Designing a nanobody against a Sarcina DUF4176 protein

The target is a DUF4176 domain-containing protein from an unclassified Sarcina, and the sequence used may be just one domain of it. The binder is a 125-residue nanobody, numbered sequentially rather than by an antibody scheme. Structures and binding changes alike are computed, not measured, reflecting how a structure prediction model rates each variant's interface.

Target sequence: MKYDRLLPIGSVIRIRGGKDLLMIMGCNQVNLQTRQLFDYSGVLYPTGYTDDHHVYIFDHDDIEAVYAVGYLDEESRAFQQEAVMENKKLRTGAMTVDELLGTGRSFDR

Starting nanobody: QVQLVESGGGLVQTGGSLRLSCAASGRSISDYSMGWFRQAPGKEREFVSSIDSGGFFTFYANSVKGRFTISRDNAKNTVYLQMNSLKAEDTAVYYCAAWDPSILRPKSLALILYWGQGTQVTVSS

Computed backbone of the complex, before any changes:
Amino acid sequence: MKYDRLLPIGSVIRIRGGKDLLMIMGCNQVNLQTRQLFDYSGVLYPTGYTDDHHVYIFDHDDIEAVYAVGYLDEESRAFQQEAVMENKKLRTGAMTVDELLGTGRSFDR
Amino acid sequence: QVQLVESGGGLVQTGGSLRLSCAASGRSISDYSMGWFRQAPGKEREFVSSIDSGGFFTFYANSVKGRFTISRDNAKNTVYLQMNSLKAEDTAVYYCAAWDPSILRPKSLALILYWGQGTQVTVSS
Repeated sequence: MKYDRLLPIGSVIRIRGGKDLLMIMGCNQVNLQTRQLFDYSGVLYPTGYTDDHHVYIFDHDDIEAVYAVGYLDEESRAFQQEAVMENKKLRTGAMTVDELLGTGRSFDR
Repeated sequence: QVQLVESGGGLVQTGGSLRLSCAASGRSISDYSMGWFRQAPGKEREFVSSIDSGGFFTFYANSVKGRFTISRDNAKNTVYLQMNSLKAEDTAVYYCAAWDPSILRPKSLALILYWGQGTQVTVSS
């Protein structure tokens, strides 16, 4: 099943082909070396962040299953709406990676 | 400055097994995601399998699932591909690859930082 939008931070998912779960910790993530955009960053479920070698970046289309959806309230939905809009702009070229990095909302690992 | 050198390729009959090795030098593979790609004559290089730096996530192309197993031994600085139940369509040059540890499945060959020279696997009836 493909999802048409970004999952909330805090969602627990499984990547196609993987057996361990990830917790989504960020969205609109950029690999600074290659300057490529990824939809998410995540850490191992249930341990969470341990070090930068165990922070993974991936796209929505890599997700095979969603086990929990992150907490949603008015504040998080507003953030999610902005993140989805920025994602669309980045994918269409209406916004550059440099512009995203200037906002301070991107995780660069 | 990572050099990757594959070994273990060869000629094998259908149904047989081979174990490929990828010895790394220059830097520790503990800092990289690692994987295998293959290229048959006249075809594009395609993803076969990958394993993350910590060994928590392994991925396989659908065509090799259940038959191939990737593993890594960071102490020996080596990645392995155990290939069982080999078929004629597995005939290809197999390449070891290394890339950024945060990337689980590379979406483009451009994401690969280091390639090996390749090892030939030929499966005959």

The target's site is built largely from strands and their adjoining loops. The nanobody's CDR2 loop lies against target I15, L22, L44 and Y56 and the loop from R16 to D20. Its CDR3 loop meets target F38, Y56 and I57, reaching T34 and Q36 on one side and the acidic D59 and D62 on another.

Trial 1. The swap F56Q in CDR2 leaves predicted affinity about the same. The phenylalanine rests against target L44 and H54, whereas glutamine only grazes these and K19, D20 and Y56. The ring's contacts therefore seem to contribute little. The starting sequence remains the best design so far.

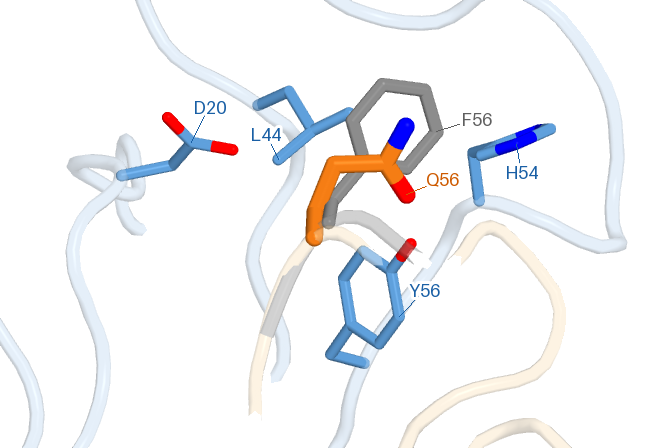
Binder swap F56Q near target D20, L44, H54 and Y56, with the old side chain gray, the new one orange and target residues blue. Only one of the repeated predictions is pictured each time, with dashes for its possible hydrogen bonds; the description keeps to bonds found in a majority of the models.

Trial 2. With F57L in CDR2 and L104I in CDR3, predicted binding is stronger. Leucine keeps the phenylalanine's contacts with target D20, L22, L44 and Y56, while isoleucine holds target Y56 and adds I15. Binder Y60 also gains a backbone hydrogen bond to target G17. The new shapes may suit this hydrophobic patch better, though neither swap can be credited alone. Both are carried forward.

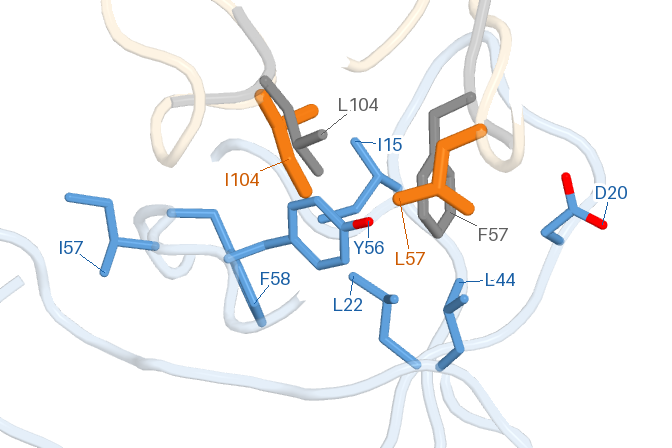
Binder swaps F57L and L104I with target I15, D20, L22, L44, Y56, I57 and F58.

Trial 3. Pairing F56Y with F59S in CDR2 gives a variant that scores below the best design so far. Tyrosine preserves the contacts with target L44 and H54. Serine trades the ring's packing against target I15, G17 and G18 for a hydrogen bond to the R16 backbone, and binder S102 loses its bond to target N31. The lost packing is a plausible cause, but it is not isolated. Neither swap is kept.

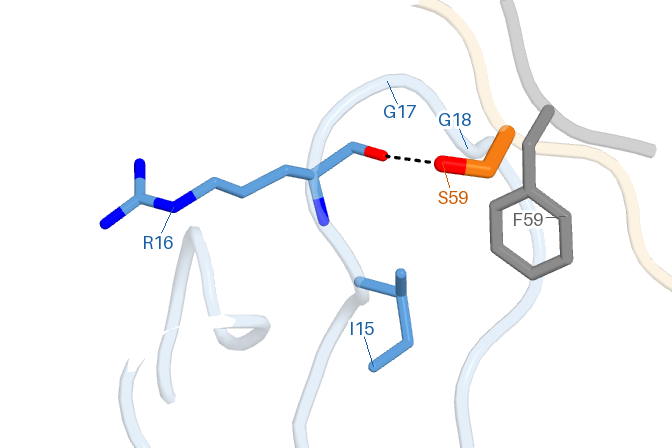
Binder swap F59S beside target I15, R16, G17 and G18.

Trial 4. I103F in CDR3 makes predicted affinity far lower. Isoleucine sits against target F38 and I57, and with phenylalanine the model cannot place the nanobody reliably. Both side chains are hydrophobic, so the likely problem is shape: a broad, rigid ring may not fit this space. I103 stays.

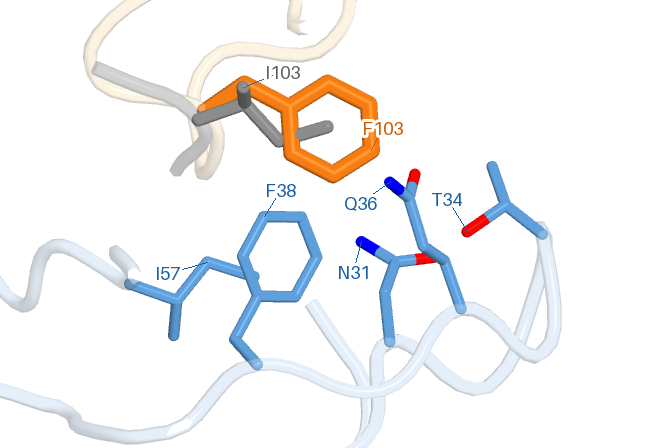
Binder swap I103F among target N31, T34, Q36, F38 and I57.

Trial 5. When F56R and I104D are made together, predicted binding is far weaker. No trustworthy arrangement of the complex emerges, so there are no new contacts to read. The old ones suggest a reason: binder I104 lies against target I15 and Y56, where an aspartate would shed water without an obvious partner for its charge. This trial cannot separate the swaps, and both are dropped.

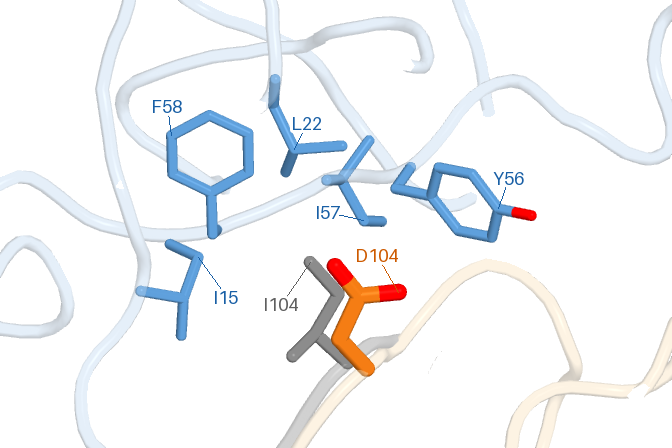
Binder swap I104D, with the variant laid onto the earlier design's pose, near target I15, L22, Y56, I57 and F58.

Trial 6. The variant carrying L111I in CDR3 scores far below the best design so far. Leucine touches target T34 and Q36, but its isomer leaves the whole binding geometry uncertain. Isoleucine branches closer to the backbone and might disturb the loop, although the contacts do not explain so large a drop. The swap is discarded.

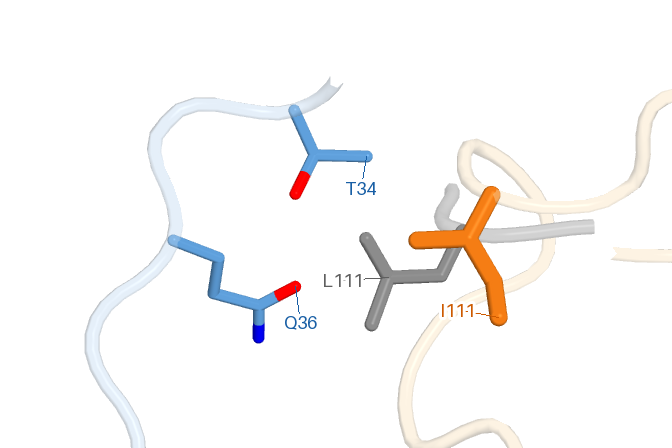
Binder swap L111I next to target T34 and Q36.

Trial 7. P101L in CDR3 brings higher predicted affinity. Proline only skims target Y56, while leucine extends to target H53 and R109. Binder K65 loses a contact with target G17. The benefit could come from the longer reach, from releasing proline's restraint on the backbone, or from both. L101 joins the best design so far.

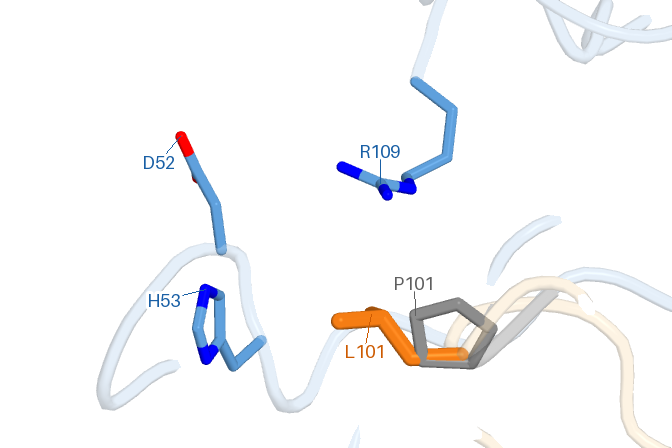
Binder swap P101L with target D52, H53 and R109.

Trial 8. After L111M, predicted binding is stronger. Leucine contacts target T34 and Q36, and methionine shifts to Q36 and F38, while binder S102 gives up a hydrogen bond to target N31. A flexible, unbranched chain probably reaches the aromatic ring more easily. Together with trial 6, this suggests that the position distinguishes sharply among similarly sized hydrophobic residues. M111 is carried forward.

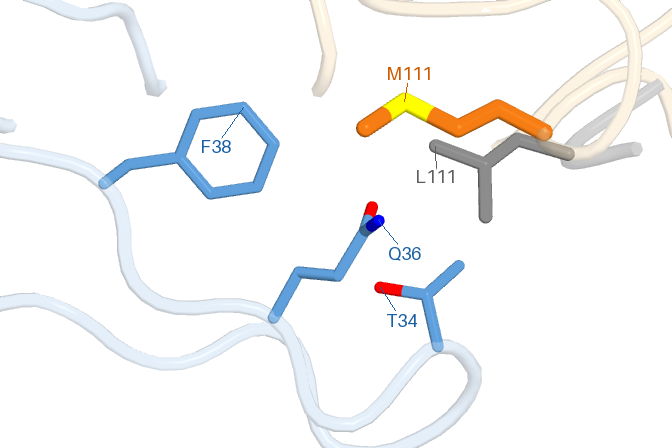
Binder swap L111M against target T34, Q36 and F38.

Trial 9. Combining D100S and I104L in CDR3 yields far lower predicted affinity. Serine keeps the aspartate's hydrogen bond to target N31. Isoleucine by now touches target I15, Y56 and F58 and makes a backbone hydrogen bond with I57, and of these leucine retains only Y56. That points toward position 104, though removing the charge at 100 may also matter. Both swaps are set aside.

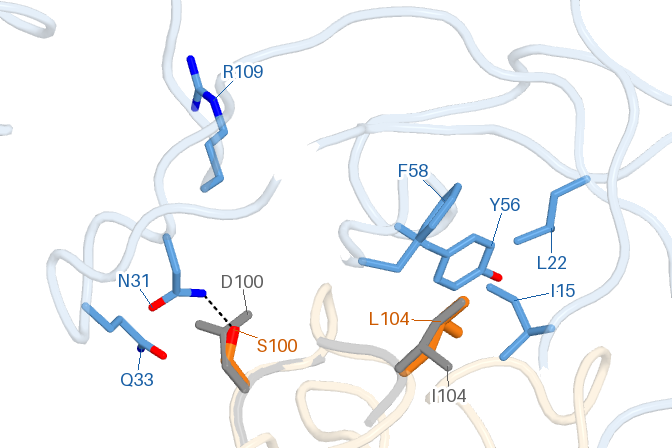
Binder swaps I104L and D100S with target I15, L22, N31, Q33, Y56, F58 and R109.

Trial 10. F56R with T58P in CDR2 scores above the best design so far. Arginine exchanges the ring's contacts with target L44 and H54 for a salt bridge to D20. Proline settles against target G18, which threonine hardly reaches. The neighbors adjust: binder L57 moves from target D20 to I15, and binder F59 from target G17 and G18 to R16 and D62. Both swaps are kept, with their separate shares unknown. Since arginine is tolerated here, I104D becomes the likelier cause of the drop in trial 5.

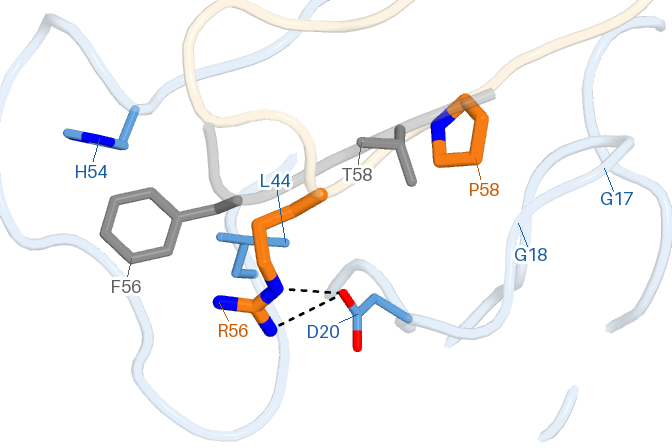
Binder swaps F56R and T58P near target G17, G18, D20, L44 and H54.

Trial 11. Predicted affinity is essentially unchanged by D52N and R56S in CDR2. Asparagine preserves the aspartate's hydrogen bond and packing with target Y56. Serine replaces the salt bridge to target D20 with hydrogen bonds, one between backbones, and binder P58 gains a backbone bond to target G18. Neutral polar contacts can apparently stand in for the two charges. The best design so far is unchanged.

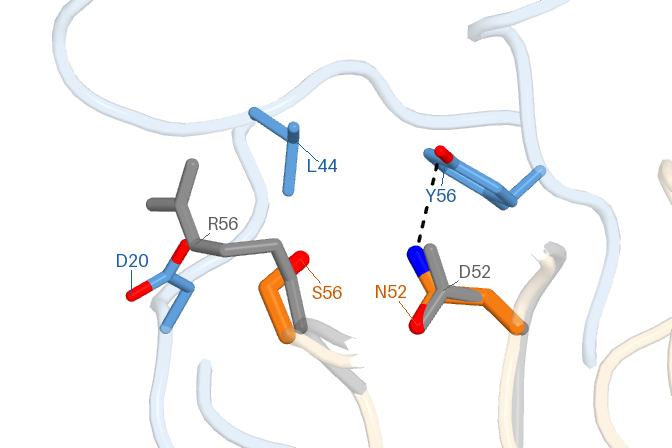
Binder swaps R56S and D52N with target D20, L44 and Y56.

Trial 12. With S102R in CDR3, the design scores about level with the best design so far. Both residues make the backbone hydrogen bond to target I57, which needs no particular side chain. Arginine adds a contact with target R109, whose like charge may offset any benefit. S102 is retained.

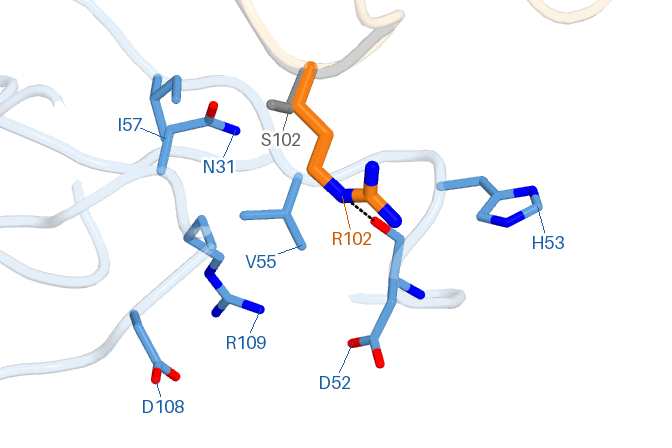
Binder swap S102R among target N31, D52, H53, V55, I57, D108 and R109.

Trial 13. L101Q leaves predicted binding about as strong as before. Glutamine lies against target H53 just as leucine does. This suggests that the gain in trial 7 owes more to reach or to the removal of proline than to hydrophobicity. L101 remains in place.

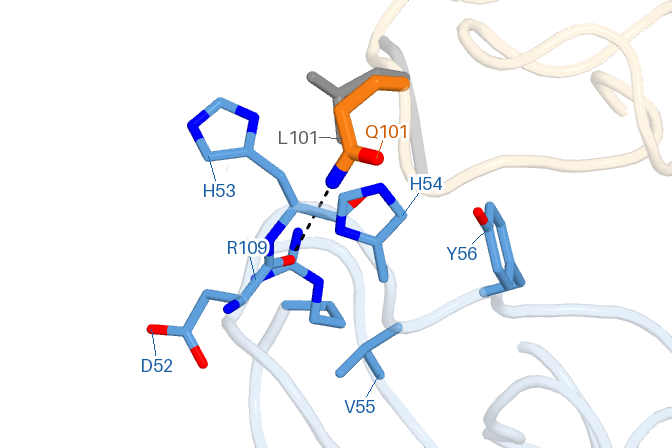
Binder swap L101Q near target D52, H53, H54, V55, Y56 and R109.

Trial 14. For R56H, predicted affinity holds roughly steady. Histidine gives up the salt bridge to target D20 but hydrogen-bonds to it instead, and touches both D20 and L44. As in trial 11, the salt bridge looks replaceable. The design keeps R56.

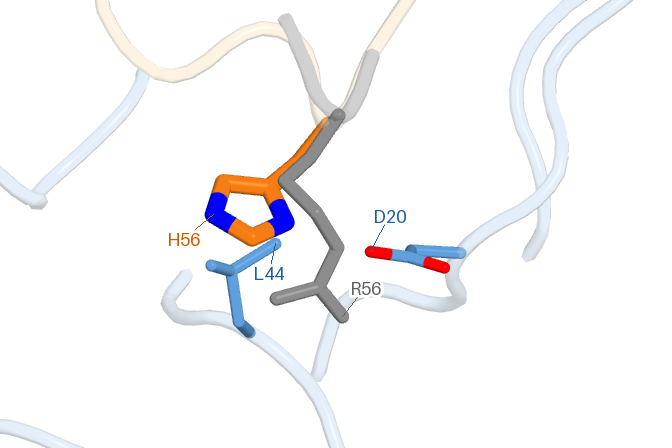
Binder swap R56H beside target D20 and L44.

Trial 15. R105P in CDR3 makes predicted binding far weaker. Arginine at this stage forms salt bridges with target D59 and D62, whereas proline merely touches D62. Binder K107 picks up a bridge to D62, and several CDR2 contacts rearrange. Losing a charge matched to this acidic pair is a likely cost, and proline may also distort the loop. R105 stays.

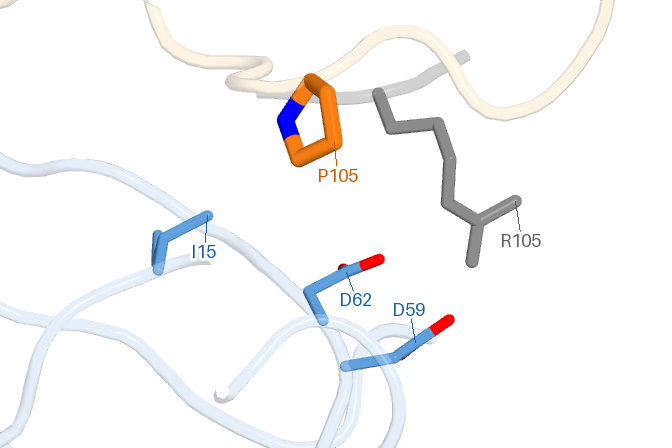
Binder swap R105P with target I15, D59 and D62.

Trial 16. The F59L variant scores below the best design so far. Phenylalanine spans target I15, R16 and D62, while leucine touches I15 and G17. New hydrogen bonds form to the target's backbone at R16 and G17, but binder R56 loses its bridge to target D20, and binder L57 slips from target I15 and L22. The ring may help seat the whole of CDR2, which would also fit trial 3. The swap is not adopted.

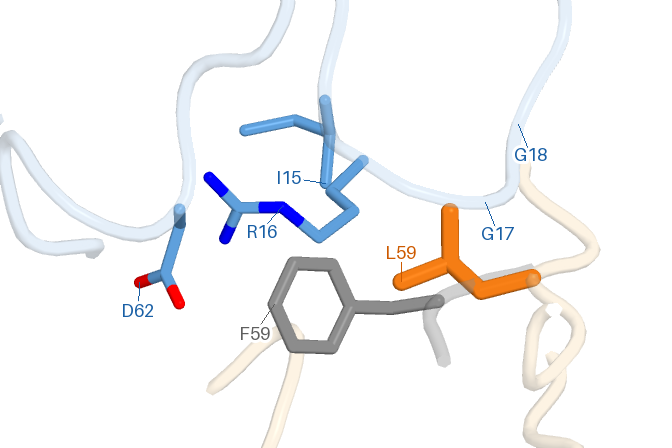
Binder swap F59L near target I15, R16, G17, G18 and D62.

Trial 17. With F59W and I104V together, predicted affinity is far lower. Tryptophan keeps target I15 and R16 but loses D62. The shorter valine keeps target F58 and the backbone bond with I57, yet no longer reaches I15 or Y56. Binder Y60 also loses its backbone pairing with target R16, and binder R105 its bridge to target D59. Either an oversized ring or an underfilled space could be responsible, and neither swap is kept.

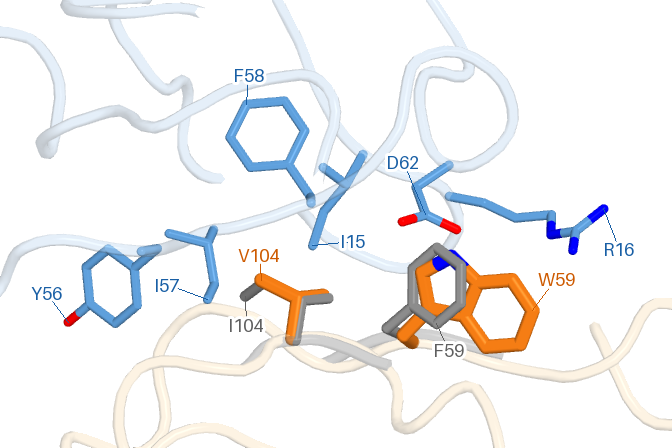
Binder swaps I104V and F59W with target I15, R16, Y56, I57, F58 and D62.

The best design overall is the one from trial 10, carrying F56R, F57L, T58P, P101L, L104I and L111M. Its predicted binding is far stronger than that of the starting nanobody, and its interface is modelled with confidence.

Final nanobody: QVQLVESGGGLVQTGGSLRLSCAASGRSISDYSMGWFRQAPGKEREFVSSIDSGGRLPFYANSVKGRFTISRDNAKNTVYLQMNSLKAEDTAVYYCAAWDLSIIRPKSLAMILYWGQGTQVTVSS

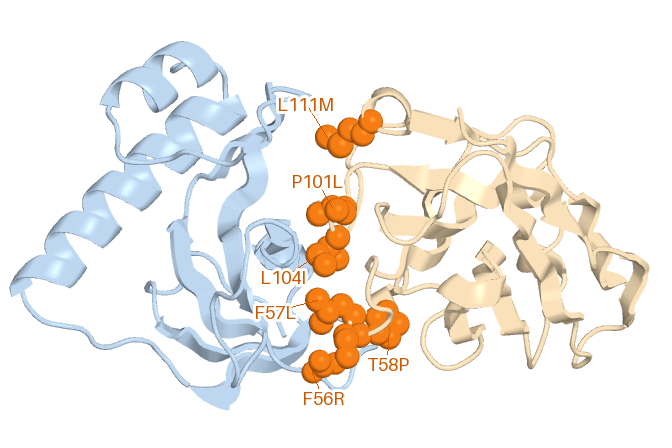
The whole final complex, with the target pale blue, the binder pale orange and side chains that differ from the start as orange spheres.

The predictions favor a closely fitted hydrophobic center. On the binder, that means I103 against target F38 and I57, and I104 against target I15, Y56 and F58, supported by L57 and F59. The case for L57 and I104 rests on paired swaps. A flexible methionine suits binder position 111 beside target Q36 and F38, and R105 complements target D59 and D62. Backbone hydrogen bonds from binder 102 and 104 to target I57, and from binder 60 to target R16, complete the fit.

Other binder positions look more forgiving. Position 56 accepts varied polar side chains near target D20, alongside proline at 58. Leucine or glutamine serves at 101, and serine or arginine at 102. The predictions argue against phenylalanine at 103, isoleucine at 111, proline at 101 or 105, and leucine at 59. Less certainly, because they appear only in pairs, they disfavor serine or tryptophan at 59 and aspartate, leucine or valine at 104.